A nanobody against a Priestia flexa thioredoxin family protein

The binder covers a patch of this thioredoxin family protein from Priestia flexa where a loop bearing phenylalanine and methionine lies between a short helix and a stretch of strand. Every structure and binding effect described here is a computed estimate that experiments would have to confirm.

Target sequence: MVFIMNSQYKAKAELYSDQASIKQLNQKLKESQDLYVYYYQVNCEHCKRVSPFLIPLAKKQGKEFTILNLEKYPDGWNQMFIMETPTLIYYRNGQEFGRIEGEHTEEEYKNFFKKY

Starting nanobody: DVQLVESGGGLVQPGGSLRLSCAASGRSVSDNNNGWFRQAPGKEREFVVAILRVGTTKDAVSLEGRFTISRDNAKNTVYLQINSLRPEDTAVYYCASRRYDLSGSGGGFGPRRYWGQGTLVTVSS

Here is the predicted structure of the unmutated complex.
């Protein structure tokens, strides 16, 4: 029981290890040629369903990746015109090229990564 | 409650221009962030452009600056100017509004986001 709970805690912490503040995100947008940003909420059932496969998939793309918690950094909703969570946005040189909003299948997210 | 009604869609020739309107009621467009999305048949809805409450605009760079948002506070209307139309611009265009919330995103009183019913733009191939 205890080692299982510790393993789940450690795995969850590693899953979200690429989190940034809104200030750090703005800096990454200035610095990165290519950047994926995952916008989510902790208390979001759609986010809970997709994060376990979306985050590892995003990390495999070989481009910069970061995560923004919209409960902790609510300015992100308005600065990036986020209409729902989960939302994944691809930026090139700090400018949005495309986004995918709402809960999608793993295949739909793979197609998004192929396009961008 | 905010209601959004798009208009101005229709059939246009490639290379042409079109202006879509989004008439808002219930709240001033200057109190919200406003934007446009589009959805082509069989494709994901995609972001086109937004104008934030403070006046800053954001657009999808992949659209090469062909899409310009503006607002007219006196008419409570948001516009989308589409230039150099291409067949791939064929889609239903949706006006969207997100309420500015000083207390935090997703929280606070009442609905935070609104969608119009959409207006169809068809660019002949």
């Amino acid at each position: 029981m205890v080692f299982i709970m510790n393993s789940q805690y450690k795995a969850k912490a590693e899953l979200y290890s690429d989190q940034a503040s809104i200030k750090q995100l703005n800096q990454k947008l200035k610095e990165s040629q290519d950047l994926y940003v995952y916008y989510y909420q902790v208390n979001c059932e759609h986010c809970k369903r997709v994060s376990p496969f979306l985050i590892p998939l995003a990390k495999k793309q070989g481009k910069e990746f970061t995560i923004l918690n919209l409960e902790k950094y609510p300015d992100g909703w308005n600065q990036m015109f986020i209409m729902e969570t989960p939302t994944l946005i691809y930026y090139r040189n700090g400018q949005e090229f495309g986004r995918i909003e709402g809960e999608h299948t793993e295949e739909e997210y793979k197609n998004f990564f192929k396009k961008y | 409650d905010v209601q959004l009604v798009e208009s101005g869609g229709g059939l246009v020739q490639p290379g042409g221009s079109l202006r879509l309107s989004c008439a808002a009621s219930g709240r001033s467009v200057s109190d919200n962030n406003n934007g446009w999305f589009r959805q082509a048949p069989g494709k994901e809805r995609e972001f086109v452009v937004a104008i934030l409450r403070v006046g800053t605009t954001k657009d999808a760079v992949s659209l090469e600056g062909r899409f310009t948002i503006s607002r007219d506070n006196a008419k409570n209307t948001v516009y989308l100017q589409i230039n150099s139309l291409r067949p791939e611009d064929t889609a239903v265009y949706y006006c969207a509004s997100r309420r500015y919330d000083l207390s935090g995103s997703g929280g606070g009183f009442g609905p935070r986001r609104y969608w119009g019913q959409g207006t169809l733009v068809t660019v002949s191939s």

Residues are numbered sequentially along each chain, not by an antibody scheme. At the start, the binder's Asn33, Phe37, Phe47, Ala50 and Ala96 surround target Phe81, while its Phe37, Arg98, Arg113 and Trp115 meet target Met83. Each round makes a mutation in the working design, the best binder so far, and is judged against it.

1. What does methionine in place of Asn34 do in CDR1? Predicted binding is much weaker. Both side chains only graze target Phe81. Binder Glu44 gains contact with target Ile100, but binder Ala96 loses Phe81, so the longer side chain may disturb how its neighbours fit around that ring. Asn34 stays.

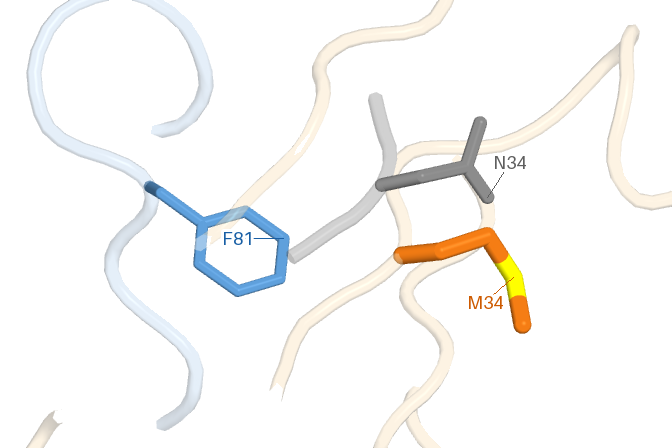
Methionine (orange) in place of Asn34 (gray), with target Phe81 (blue). Here and below, any dashes link polar atoms that lie close in one sampled model; some don't hold up in repeat predictions, and the text doesn't count them.

2. How does aspartate in place of Val54 fare in CDR2? It gives a better predicted binder, which becomes the working design. Neither residue keeps a lasting contact with the target, so the contacts do not explain the gain. A charged group may simply suit this spot better than a hydrophobic one.

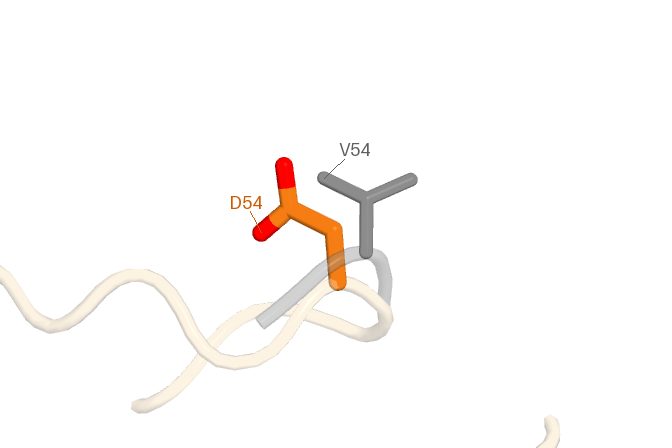
Aspartate in place of Val54, with no target residue near enough to draw.

3. What follows from valine in place of Gly110, in CDR3? Predicted binding is far weaker, and glycine is kept. Glycine brushes target Gln41 and Trp77, whereas valine has no consistent partner and the binder sits differently on the target. Glycine allows backbone shapes that other residues resist, and this loop may need one.

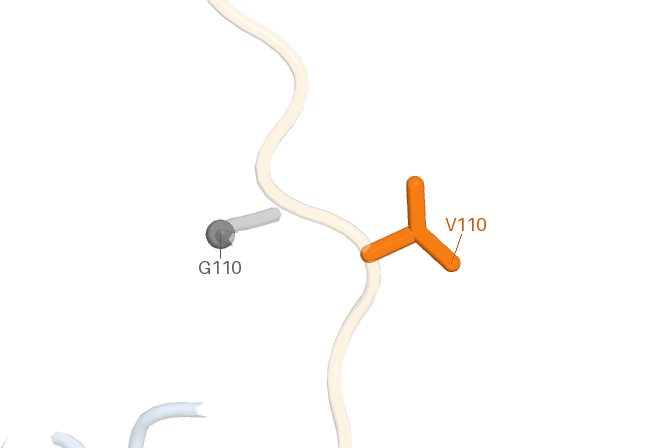
Valine in place of Gly110, with the binders superimposed and no target residue in range.

4. Back in CDR1, what about leucine in place of Gly35? The result is a much poorer predicted binder and is set aside. Glycine hardly reaches target Phe81, while leucine rests against both Phe81 and Met83, and binder Leu52 and Lys58 also pick up Phe81. However, binder Asn33 and Phe37 lose that ring, and binder Ala96 loses Met83. The added bulk seems to displace existing packing.

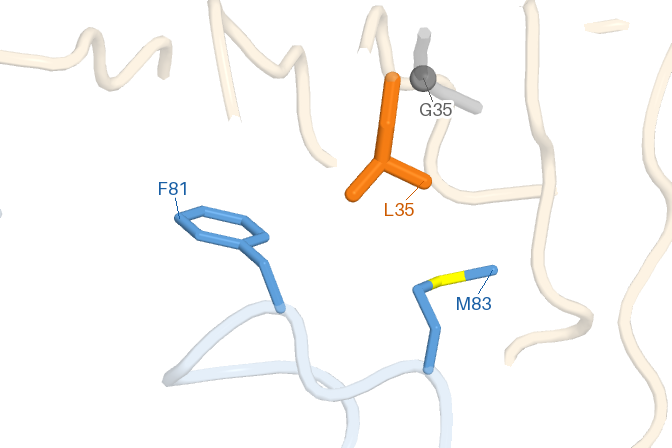
Leucine in place of Gly35, with target Phe81 and Met83.

5. Does phenylalanine in place of Leu52 suit CDR2? Predicted binding becomes much weaker, so leucine remains. Leucine lightly touches target Asn78, Gln79 and Phe81. The variant cannot be placed reliably on the target, so its contacts are unknown, though a rigid ring may be too large here.

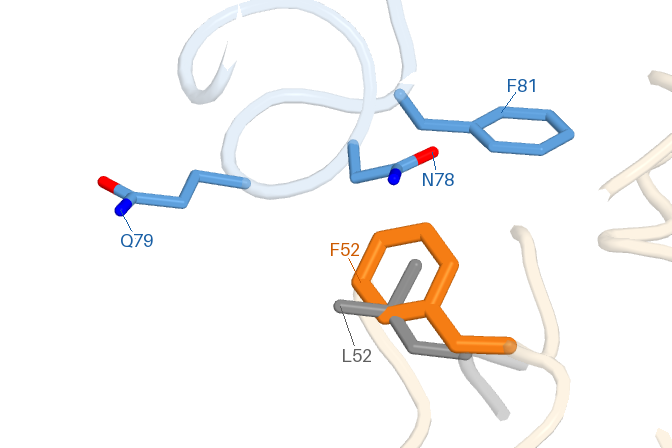
Phenylalanine in place of Leu52, with target Asn78, Gln79 and Phe81.

6. What happens with isoleucine in place of Gly110? This CDR3 variant is a far poorer predicted binder and is dropped. Glycine's faint contacts with target Gln41 and Trp77 give way to nothing stable, although binder Arg98 gains a hydrogen bond to target Asn78. Like valine, isoleucine branches next to the backbone and may restrict the loop.

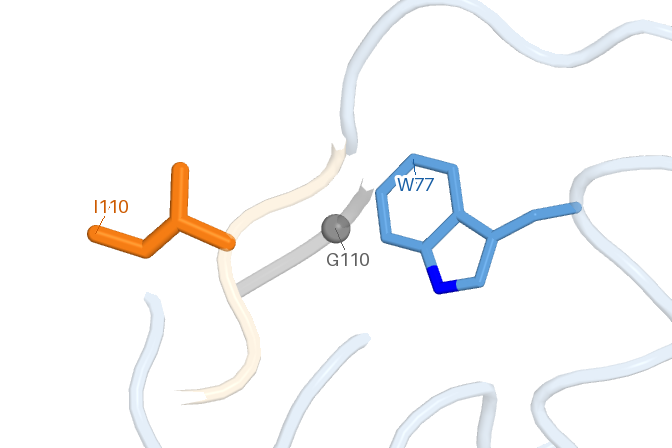
Isoleucine in place of Gly110, with target Trp77.

7. How does CDR1 take arginine in place of Gly35? Predicted binding is far weaker, and Gly35 stays. Glycine sits just at the edge of target Phe81, while no dependable bound arrangement emerges for arginine. Together with the leucine result, this suggests there is little room for a large side chain, oily or charged.

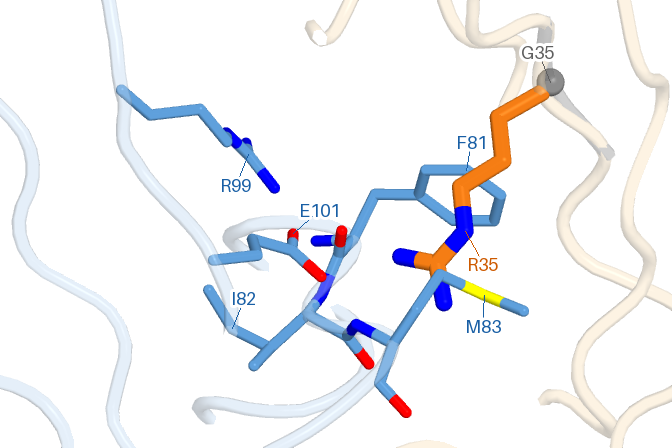
Arginine in place of Gly35, overlaid on the earlier pose, with target Phe81, Ile82, Met83, Arg99 and Glu101.

8. What is the effect of serine in place of Gly110? Predicted binding is weaker, though by less than with valine or isoleucine. Serine also fails to hold the light contacts with target Gln41 and Trp77. A small, unbranched side chain may strain CDR3 less, but glycine remains the best residue tried here and is retained.

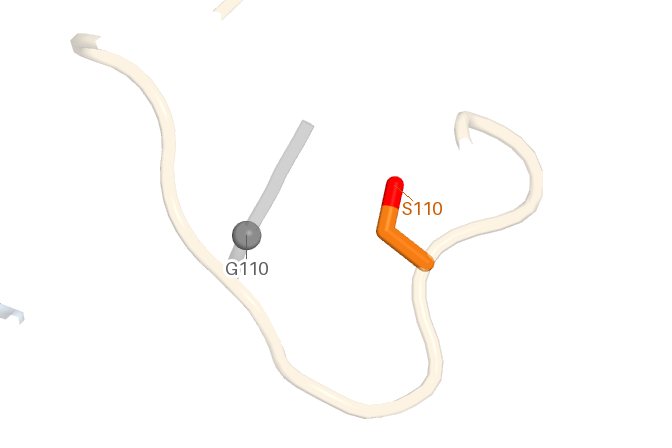
Serine in place of Gly110, with the binders superimposed and no target residue close enough to show.

9. Next door in CDR3, what comes of phenylalanine in place of Pro111? It makes a much poorer predicted binder. Proline lies against target Trp77, while phenylalanine finds no lasting contact. Proline probably both shapes the loop and offers a compact surface to the tryptophan ring, and it stays.

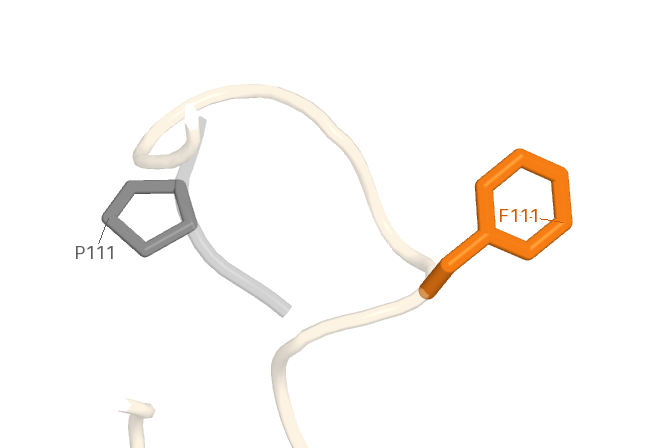
Phenylalanine in place of Pro111, with the binders superimposed and no target residue nearby.

10. Does serine in place of Gly107 make a difference? Predicted binding is essentially unchanged, and the working design keeps glycine. Neither residue holds on to the target. This CDR3 position appears more tolerant of serine than position 110.

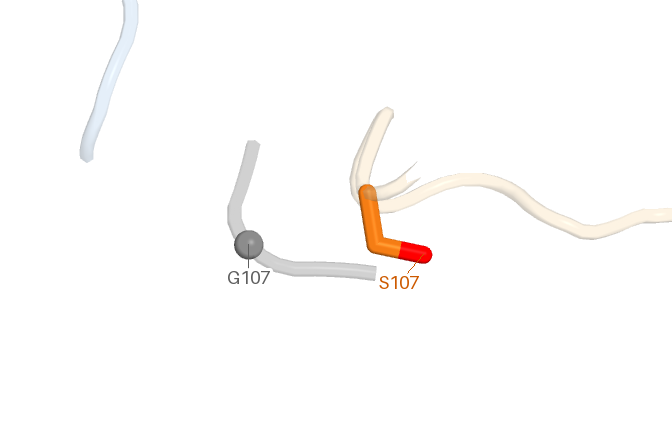
Serine in place of Gly107, with the binders superimposed and no target residue within drawing distance.

11. How does isoleucine in place of Ala50 work out in CDR2? Predicted binding is much weaker, so alanine is kept. Its methyl group sits against target Phe81, whereas the variant yields no trustworthy placement. The likely reason is that isoleucine takes up space the target's ring needs.

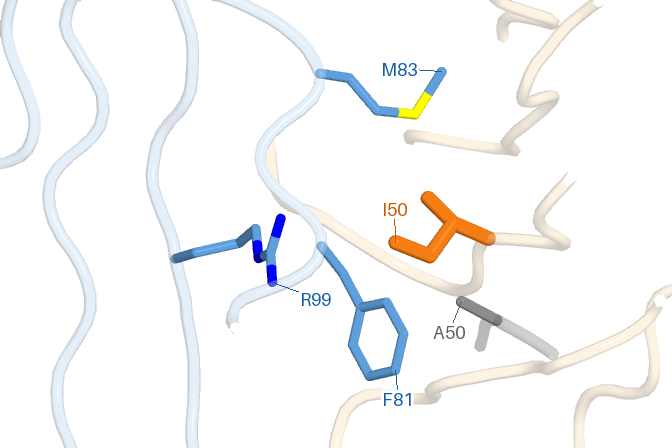
Isoleucine in place of Ala50, with target Phe81, Met83 and Arg99.

12. What does valine in place of Arg98 do in CDR3? Predicted binding is stronger, and the mutation joins Asp54 in the working design. Arginine lies against target Trp77 and Met83 and hydrogen bonds to the backbone of Ile82 and Met83. Valine gives up those bonds and nestles against target Phe81 and Met83. Binder Tyr100 shifts its packing from target Asn78 to Pro74 and Trp77, while binder Asn33 settles against Asn78. A compact nonpolar group seems to match the hydrophobic loop and leave its neighbours room.

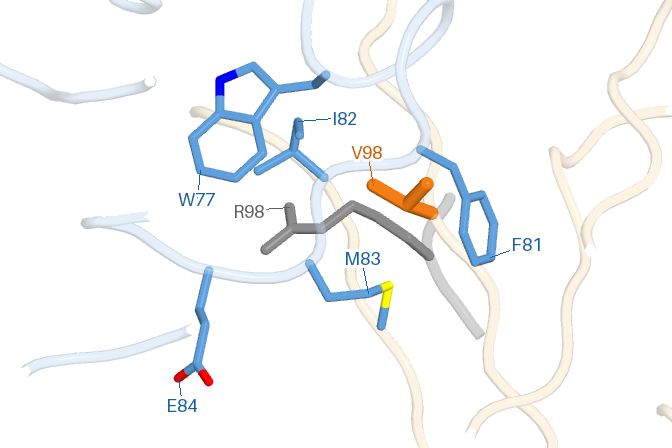
Valine in place of Arg98, with target Trp77, Phe81, Ile82, Met83 and Glu84.

13. And tyrosine in place of Ser97, one residue earlier? The variant is a far poorer predicted binder and is not kept. Serine skims target Met83, while tyrosine has no steady partner. Binder Tyr100 gains packing with target Asn78 and hydrogen bonds to the backbone of Trp77 and Ile82. Yet binder Asn33 and Glu44 lose their packing with target Asn78 and His104, respectively, and binder Arg45 loses its salt bridge to target Glu84. The large ring may unsettle the interface indirectly.

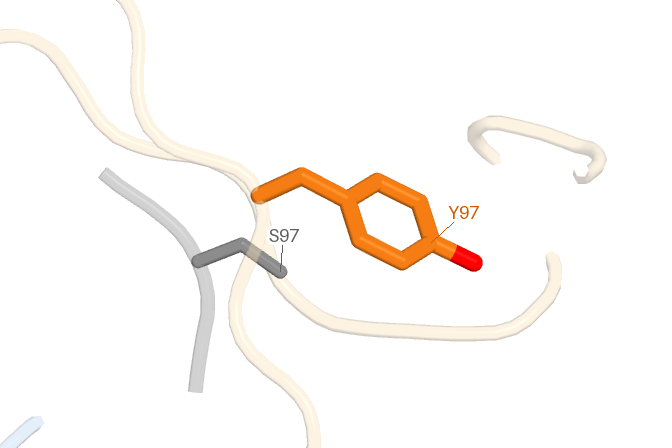
Tyrosine in place of Ser97, with no target residue close enough to draw.

14. What about tyrosine in place of Val98? Predicted binding is much weaker, and valine stays. Tyrosine keeps the contacts with target Phe81 and Met83, adds Trp77 and Ile82, and hydrogen bonds to the Ile82 backbone. Meanwhile, binder Asn33 loses its packing with target Asn78, and binder Ala96 loses Phe81. As with arginine, a longer reach at this CDR3 position may cost the neighbours their fit.

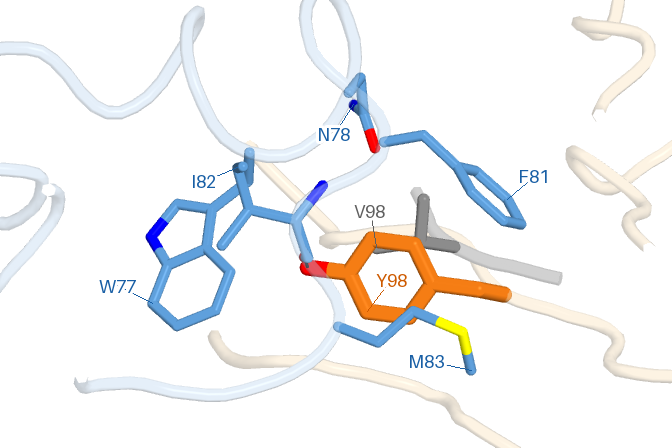
Tyrosine in place of Val98, with target Trp77, Asn78, Phe81, Ile82 and Met83.

15. How does CDR3 respond to glycine in place of Ala96? A much poorer predicted binder results, so alanine remains. Alanine presses against target Phe81 and Met83, which glycine scarcely reaches. Binder Asn33 gains a hydrogen bond to the backbone of target Asn78, but binder Leu102 loses target Asp75. Removing the methyl group probably leaves a gap and may loosen the backbone.

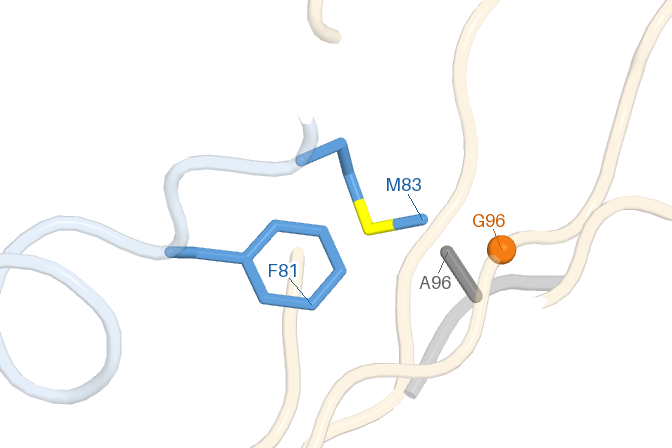
Glycine in place of Ala96, with target Phe81 and Met83.

The best design overall carries aspartate in place of Val54 and valine in place of Arg98. Its predicted binding is far stronger than the starting nanobody's, and its interface is modelled with confidence.

Final sequence: DVQLVESGGGLVQPGGSLRLSCAASGRSVSDNNNGWFRQAPGKEREFVVAILRDGTTKDAVSLEGRFTISRDNAKNTVYLQINSLRPEDTAVYYCASVRYDLSGSGGGFGPRRYWGQGTLVTVSS

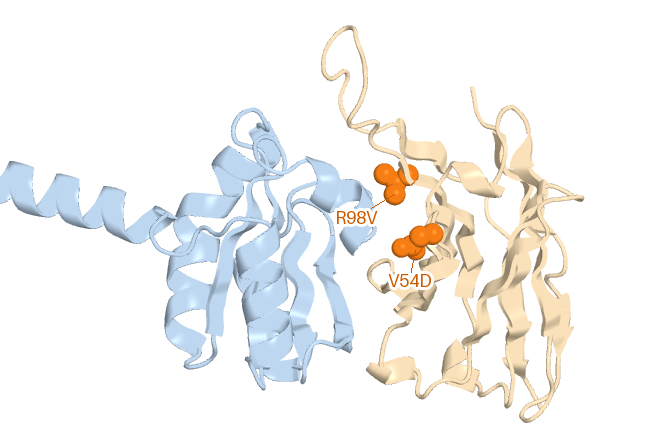
The final complex, with the target pale blue, the binder pale orange, and binder Asp54 and Val98 as orange spheres.

The predictions favor a close-fitting, mostly nonpolar cradle for target Phe81 and Met83. The binder builds it from framework aromatics at Phe37, Phe47 and Trp115, small methyl groups at Ala50 and Ala96, and a compact hydrophobe at Val98, with Gly35 apparently leaving space. Along the target's helix, binder Tyr100, Leu102 and Pro111 together cover Pro74, Asp75 and Trp77, and binder Leu52 meets Gln79.

Polar contacts ring this core in the model. Binder Asn33 hydrogen bonds to target Asn78, binder Arg45 pairs with target Glu84, and binder Val61, Ser62 and Arg113 bond to the target's backbone at Glu96, Phe97 and Met83, respectively. The predictions also favor aspartate at binder position 54 and glycine at 110, despite little or no direct contact. They disfavor the larger side chains tried at binder positions 34, 35, 50, 52, 97, 98 and 111, as well as trimming Ala96. On this target, extra contacts from one large residue appear to be worth less than the fit of the residues around it.